# Minibinder mutations against a Staphylococcaceae RCK C-terminal domain-containing protein

A lone tryptophan marked the site on the target, an RCK C-terminal domain-containing protein from Staphylococcaceae. It lay among largely hydrophobic strands, bordered by loops bearing arginine and lysine. Nothing here was measured: structures and outcomes alike were predicted.

Target sequence: MEGQIIPGVGTKYSLTTANNDIVHVILHYNGKREIYITDEDEDVLANIGLNETEAREIALKLMDVNHDTMEKQAFERFSLLRKQMLVDWIKVSQLSPLKGINIEEAEHRVPNGVNIVGISRGSDIIAKPESTELIHEGDILLVIGYNEAVSEFEAVCRPEG

Starting minibinder: PPRLSPEEFERQARGPLREFFGPEPVDSILRDGTPAERALLQAIYEVLLEYDEFRAIVRRFAR

Modelled complex:
Amino acid sequence: MEGQIIPGVGTKYSLTTANNDIVHVILHYNGKREIYITDEDEDVLANIGLNETEAREIALKLMDVNHDTMEKQAFERFSLLRKQMLVDWIKVSQLSPLKGINIEEAEHRVPNGVNIVGISRGSDIIAKPESTELIHEGDILLVIGYNEAVSEFEAVCRPEG
Amino acid sequence: PPRLSPEEFERQARGPLREFFGPEPVDSILRDGTPAERALLQAIYEVLLEYDEFRAIVRRFAR
Repeated sequence: MEGQIIPGVGTKYSLTTANNDIVHVILHYNGKREIYITDEDEDVLANIGLNETEAREIALKLMDVNHDTMEKQAFERFSLLRKQMLVDWIKVSQLSPLKGINIEEAEHRVPNGVNIVGISRGSDIIAKPESTELIHEGDILLVIGYNEAVSEFEAVCRPEG
Repeated sequence: PPRLSPEEFERQARGPLREFFGPEPVDSILRDGTPAERALLQAIYEVLLEYDEFRAIVRRFAR
């Protein structure tokens, strides 16, 4: 989803759903959020304004469809530390070849490498994991690296897509 | 070089991190984060200094 700058207003993002409705999100410069939904004929189906707190709560619920555990509170706080191209949080799936290998090996699994700077595991955040720390299924890895390396690393973490 | 003390980190990094990620997530961690969570934010800052995009932000905050 690419942003479109709307001068004097903010940035607009649009996503076409599988049912051919379009969700539009406007991030206003003043911090307000606007969401409106159009169908494929561009008829507006809904329009709402949200403050920043409301938008955060909705975004976290949309992302966390079956991760309802109290141990995830620290991860929730960090989940918004995302920066396209450089910083992402990636879950290690059951099928990942990273299970049981150490941080150093994982960081070099893709060309040019990535930096694993944190692990969210249950209720714990492990900052600066030791190079010998072993990766577990279900770990959520904070990864820093250039876009191609991070994208390739995500495929290793979640090979089923 | 040697790692920054927590106080030096917060003074030096708050501006650049707030610009890079936005103020709310950064301020939430610095205000309410556990020592482990603040250590993670410091690790993020230190790794980001290896990247030209982030260094450019840091230079703007130096002057």

All mutations were in the binder, and each variant was built on and compared with the baseline, the best design up to that point.

## E24R/E50P

The E24R/E50P variant's predicted affinity probably sank below the baseline. E24 in helix 2 had grazed target E52 and R56, and E50 in helix 3 had grazed target N115. Proline may have disturbed the helix, but the variant could not be placed reliably on the target.

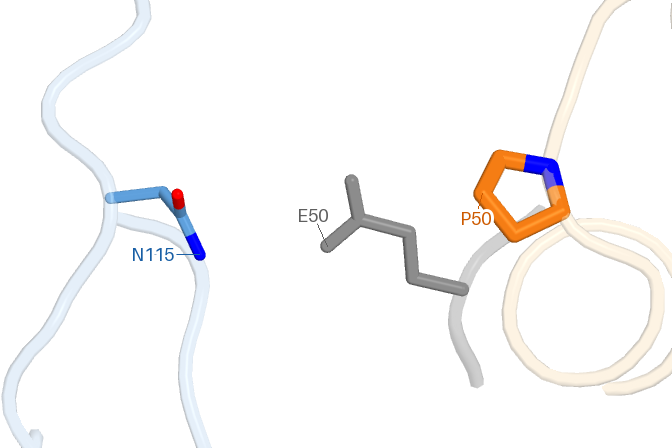
E50P near target N115, overlaid on the earlier pose, with the old side chain gray, the new one orange and the target blue. Each close-up shows one of several predicted models, with close polar atoms joined by dashes; the text counts only contacts that most of the models share.

## F20I/Y51Q

It seemed that F20I/Y51Q left modelled affinity lower. F20 in helix 1 had rested on target K83 and L86, and loop residue Y51 on target L86, I144, G145 and Y146. No dependable pose emerged, perhaps because too much aromatic surface was removed.

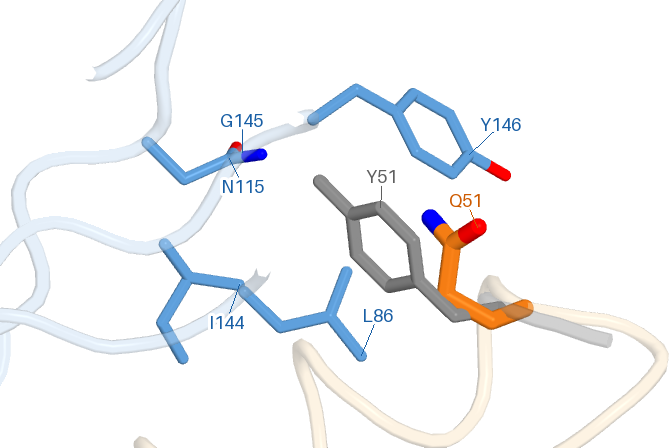
Y51Q on the earlier pose, with target L86, N115, I144, G145 and Y146.

## F20W/A43I

Binding was computed for F20W/A43I, and the pair hurt it. Both side chains grew, at position 20 beside target K83 and L86, and at position 43 in helix 3 beside target K128. Crowding was plausible, though the new contacts were uncertain.

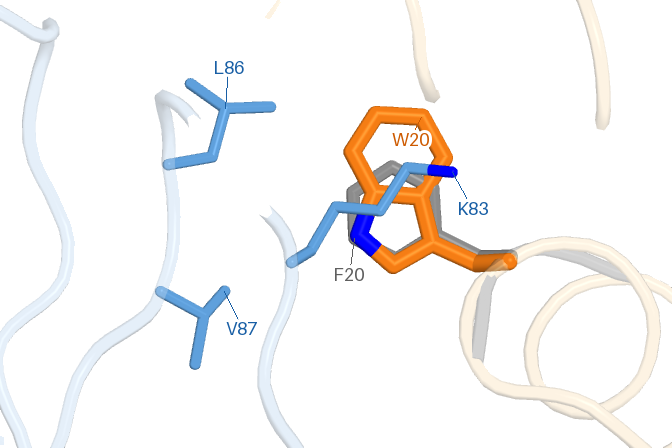
F20W on the earlier pose, with target K83, L86 and V87.

## G33S/E53K

Under G33S/E53K, predicted binding was worse. Loop residue G33 had skimmed target R77, while E53 in helix 4 had leaned on target L86. With no trustworthy pose, a stiffer loop and an unwelcome positive charge both remained possible causes.

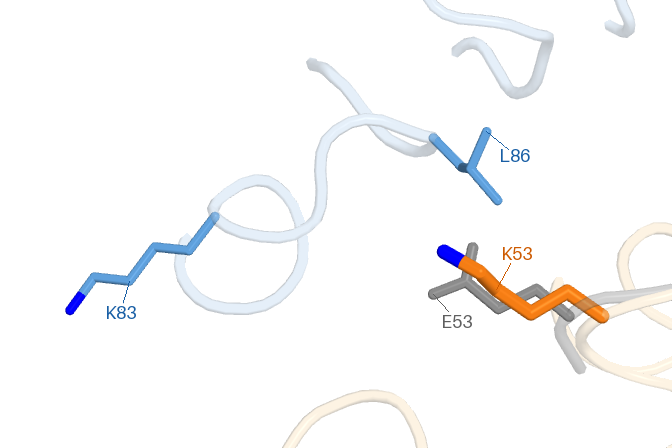
E53K with target K83 and L86.

## F20W/A36Y

Against the target, F20W/A36Y was predicted to perform worse than the baseline. A36 in helix 3 had only brushed target A127, and the variant's placement was unresolved. This second setback with tryptophan hinted that it fitted poorly beside target K83 and L86, although it was never tested alone.

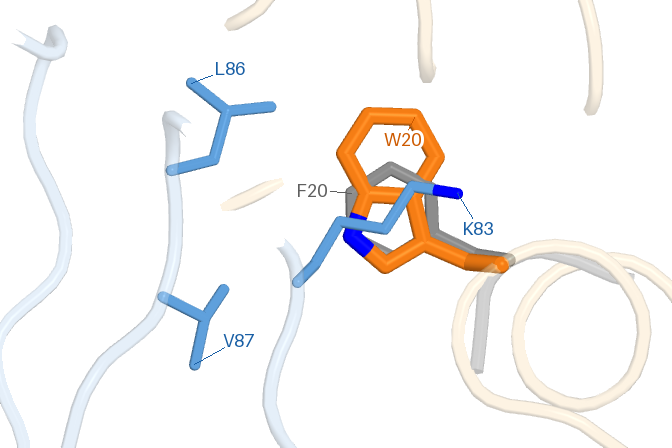
F20W beside target K83, L86 and V87, overlaid on the earlier pose.

## L40E/I44V

The L40E/I44V variant's predicted affinity probably stayed level with the baseline, and the pair was not kept. In helix 3, L40 had lain against target F78, I125 and A127. In a shifted pose, E40 met target W89, I125 and L142, while V44 kept target L142 and added I144. Binder F20 exchanged target K83 and L86 for M85, so gains and losses may have cancelled.

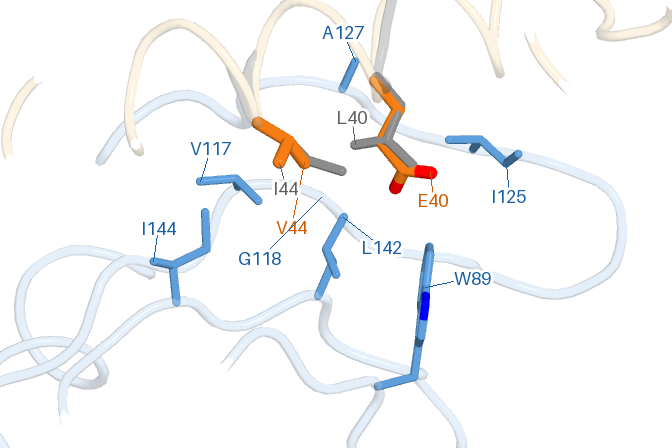
L40E/I44V with target W89, I125, A127, L142 and I144, the old binder overlaid on the new pose.

## I29V/E50K

It seemed that I29V/E50K left predicted affinity higher, and this variant became the baseline. I29 in helix 2 had touched target R77, F78 and L81, whereas the smaller valine kept only F78. K50 hydrogen-bonded to target N115, which glutamate had hardly reached.

The pose moved, bringing binder Y51 onto target M85 and taking binder F20 off target K83 and L86. Lysine's longer reach or the reseating could have explained the gain, but neither mutation was isolated.

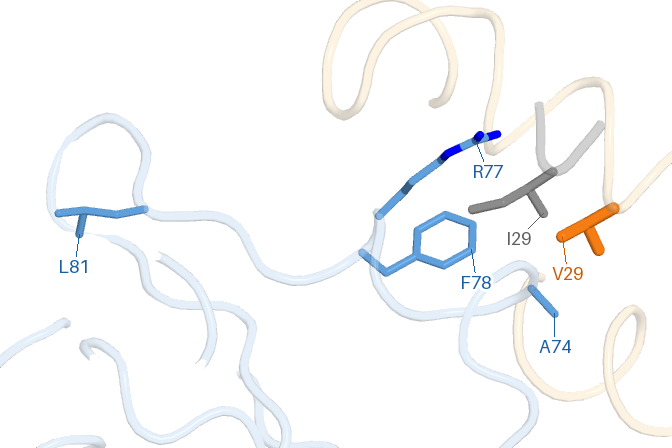
I29V with target A74, R77, F78 and L81.

## F20W/Y51S

Binding was modelled for F20W/Y51S, and the pair hurt it badly. In the new baseline, F20 sat against target L80, R82 and M85. Y51 covered target M85, I144, G145 and Y146, and hydrogen-bonded to N115 and the I144 backbone. Serine was presumably too short for that role, though tryptophan may have shared the blame, and no reliable pose was found.

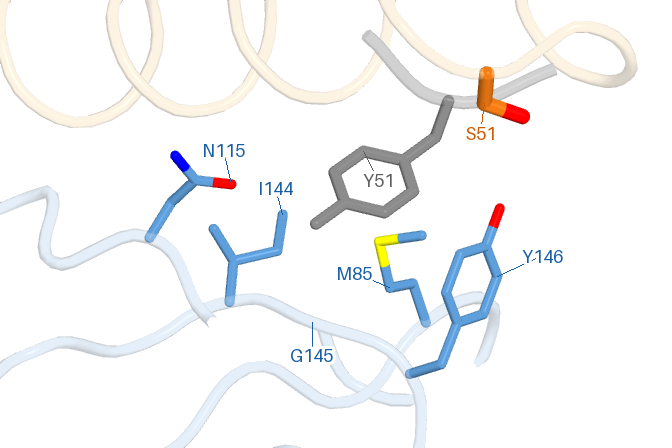
Y51S with target M85, N115, I144, G145 and Y146.

## L40M/V47L

Under L40M/V47L, computed binding was far worse. Along helix 3, L40 had nestled against target F75, W89, A127 and L142, and V47 against target N115, V117 and I144. The variant had no convincing placement despite staying hydrophobic, suggesting that shape mattered on these strands.

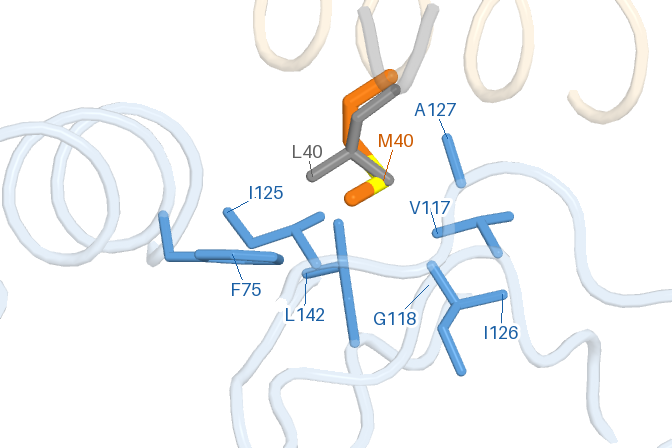
L40M with target F75, I125, A127 and L142.

## E53N

Against the target, E53N was expected to perform worse than the baseline. Glutamate had lain against target Y146 and hydrogen-bonded to it, while asparagine merely grazed target M85. The shorter, neutral side chain apparently lost more than was recovered when the pose shifted and binder L48 met target M85.

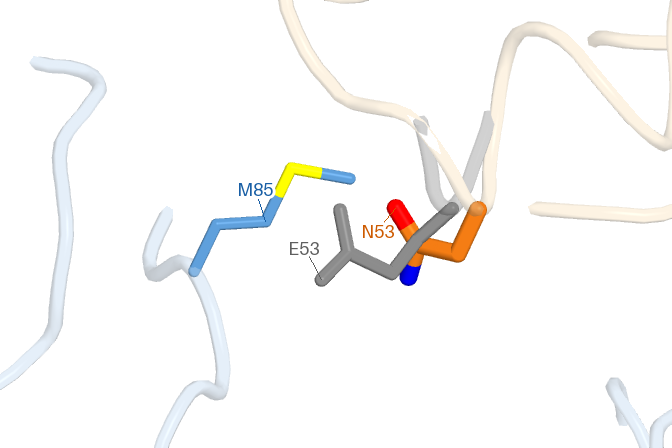
E53N near target M85, the old binder overlaid on the new pose.

## A43P

The A43P variant's predicted affinity probably rose far above the baseline, and the proline was carried forward. Like alanine, it rested on target K128. Elsewhere, binder V29, L40 and E53 gained contact with target R77, I125 and R82, respectively, and binder R3 no longer lay near the like charge of target K128.

Binder Y51 lost its packing against target I144, and binder E53 its hydrogen bond to target Y146. Proline may have subtly adjusted helix 3, since its own contact did not explain the gain.

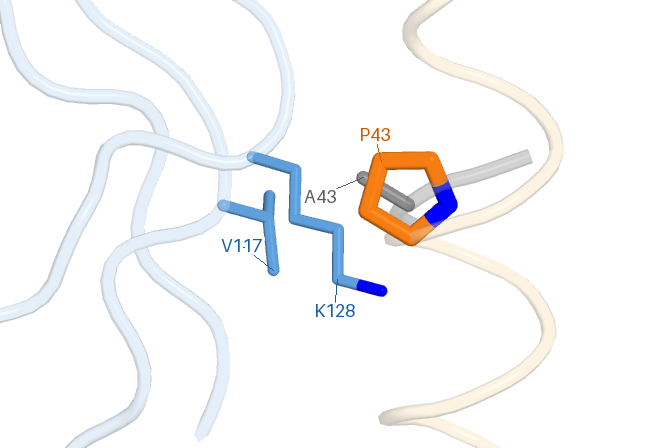
A43P with target V117 and K128.

## Q12E/A36G

It seemed that Q12E/A36G left computed affinity higher, so both mutations joined the baseline. Position 12 in helix 1 had no lasting target contact before or after, and position 36 just skimmed target I125 in both designs. The contacts offered no explanation.

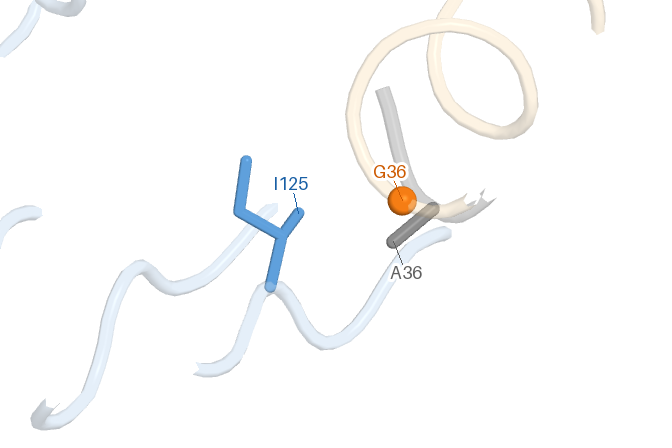
A36G near target I125.

## L40M/Y51L

Binding was computed for L40M/Y51L, and the pair hurt it severely. L40 had fitted against target W89, I125, A127 and L142. Leucine at 51 could supply neither tyrosine's hydrogen bond to target N115 nor its flat ring against M85, G145 and Y146. The pose was uncertain, and either mutation could have been responsible.

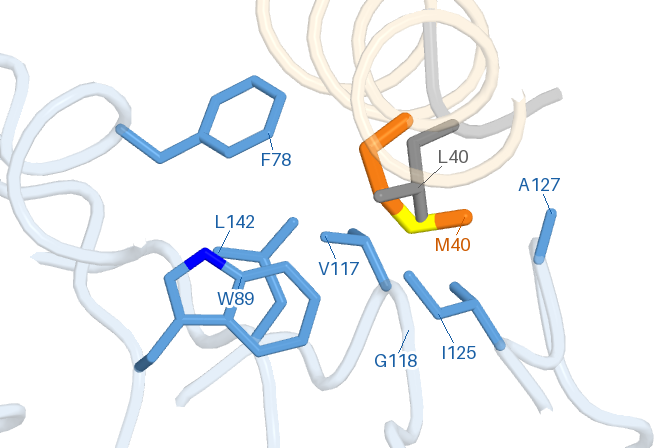
L40M with target F78, W89, I125, A127 and L142.

## V47Y

Under V47Y, predicted binding was far worse. Valine had sat among target N115, V117 and I144, and with tyrosine no credible pose remained. As the earlier leucine variant had hinted, this spot probably lacked room for a larger side chain.

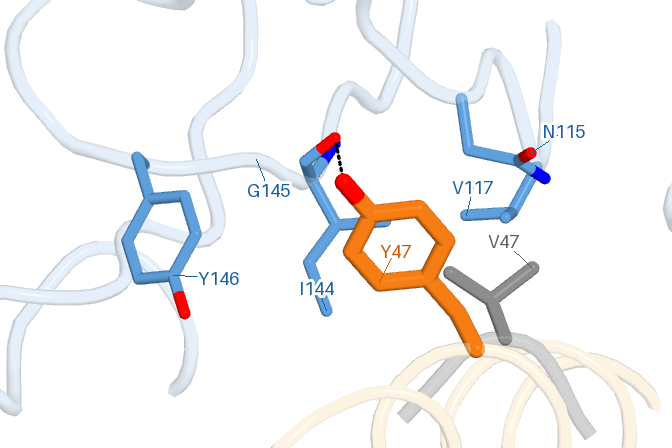
V47Y with target N115, V117, I144, G145 and Y146.

## F21L/P43Q

Against the target, F21L/P43Q was predicted to perform far worse than the baseline. F21 in helix 1 had spanned target F78, L80 and V87, but leucine held only V87. Q43 kept target K128 and added V117, while a pose shift drew binder F20 off target L80 and R82. Losing the ring, the helpful proline or both likely caused the drop.

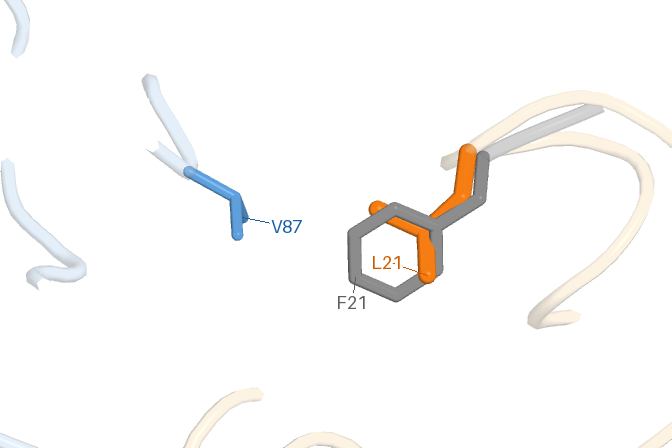
F21L near target V87, the old binder overlaid on the new pose.

## G36E/E53P

The G36E/E53P variant's modelled affinity probably sank below the baseline. Position 36 still only brushed target I125, whereas position 53 traded a salt bridge with target R82 for contact with M85. The lost charge pair was a plausible cause, though not an isolated one.

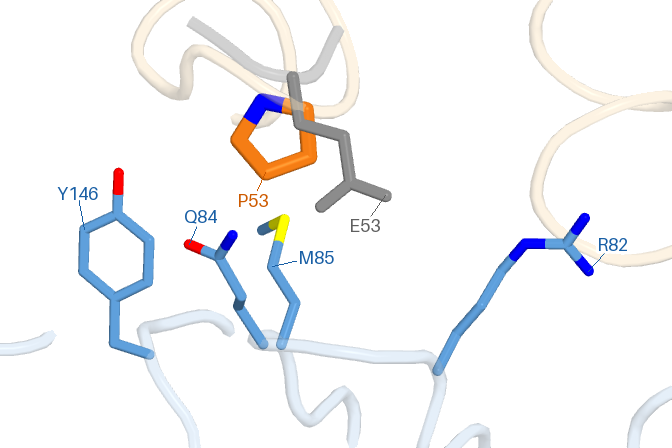
E53P with target R82, Q84, M85 and Y146.

## D32W/E37Q

It seemed that D32W/E37Q left predicted affinity lower. Position 32 in helix 2 went from grazing target R77 to lying on M70. In helix 3, E37 had formed a salt bridge with target R77 and touched I125, whereas glutamine hydrogen-bonded to the target E71 backbone and met F75. Binder E53 also lost its bridge to target R82, so the new contacts apparently did not repay the lost charge pairs.

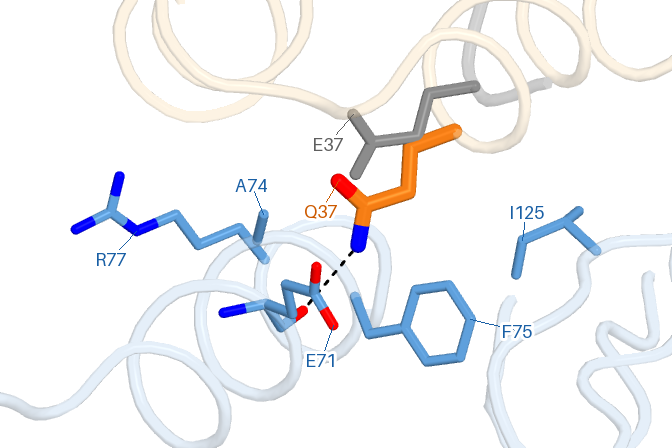
E37Q with target E71, A74, F75, R77 and I125.

## V29G

Binding was modelled for V29G, which hurt it greatly. Valine had pressed against target R77 and F78, but glycine made no persistent contact. As the pose shifted, binder F20 lost its packing against target L80 and R82, and binder F21 against target F78. Valine thus appeared to help seat both rings, and glycine may also have loosened helix 2.

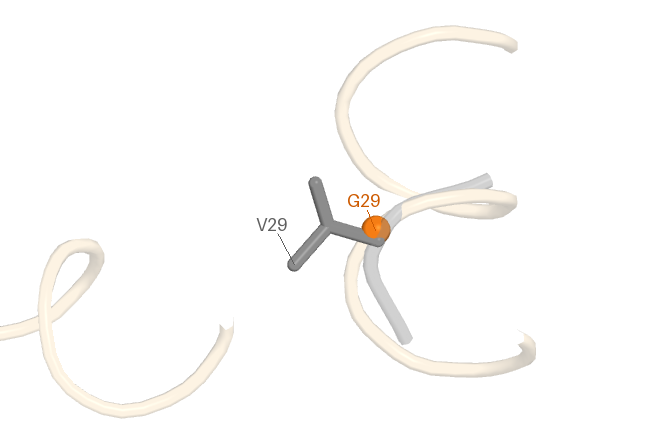
V29G, the old binder overlaid on the new pose, with no target residue near enough to draw.

## Q12E/I29V/A36G/A43P/E50K

The best design combined I29V/E50K, A43P and Q12E/A36G. It was predicted to bind far better than the start, with a confidently modelled interface.

Final sequence: PPRLSPEEFEREARGPLREFFGPEPVDSVLRDGTPGERALLQPIYEVLLKYDEFRAIVRRFAR

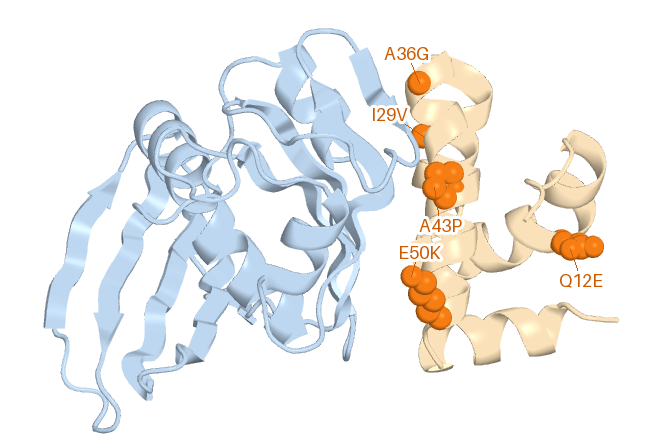
The final complex, with the target pale blue, the binder pale orange and side chains that differ from the start as orange spheres.

## What the predictions favored

The predictions favored a hydrophobic binder face of L40, I44, V47 and L48 over the target's strands, with a compact side chain at 47 and proline at 43. Position 40 was less clear-cut, since glutamate was tolerated alongside I44V and methionine appeared only in losing pairs. Aromatic F20 and F21, supported by a small branched residue at 29, covered the target around F78, L80 and M85, while binder Y51 and K50 hydrogen-bonded to target N115. Binder glutamates at 37, 46 and 53 paired with target R77, K128 and R82, respectively.

The clearest things to avoid were bulk at 47, glycine at 29 and asparagine in place of the glutamate at 53. Paired mutations also argued, less directly, against replacing the rings at 20, 21 and 51 or removing the charge at 37.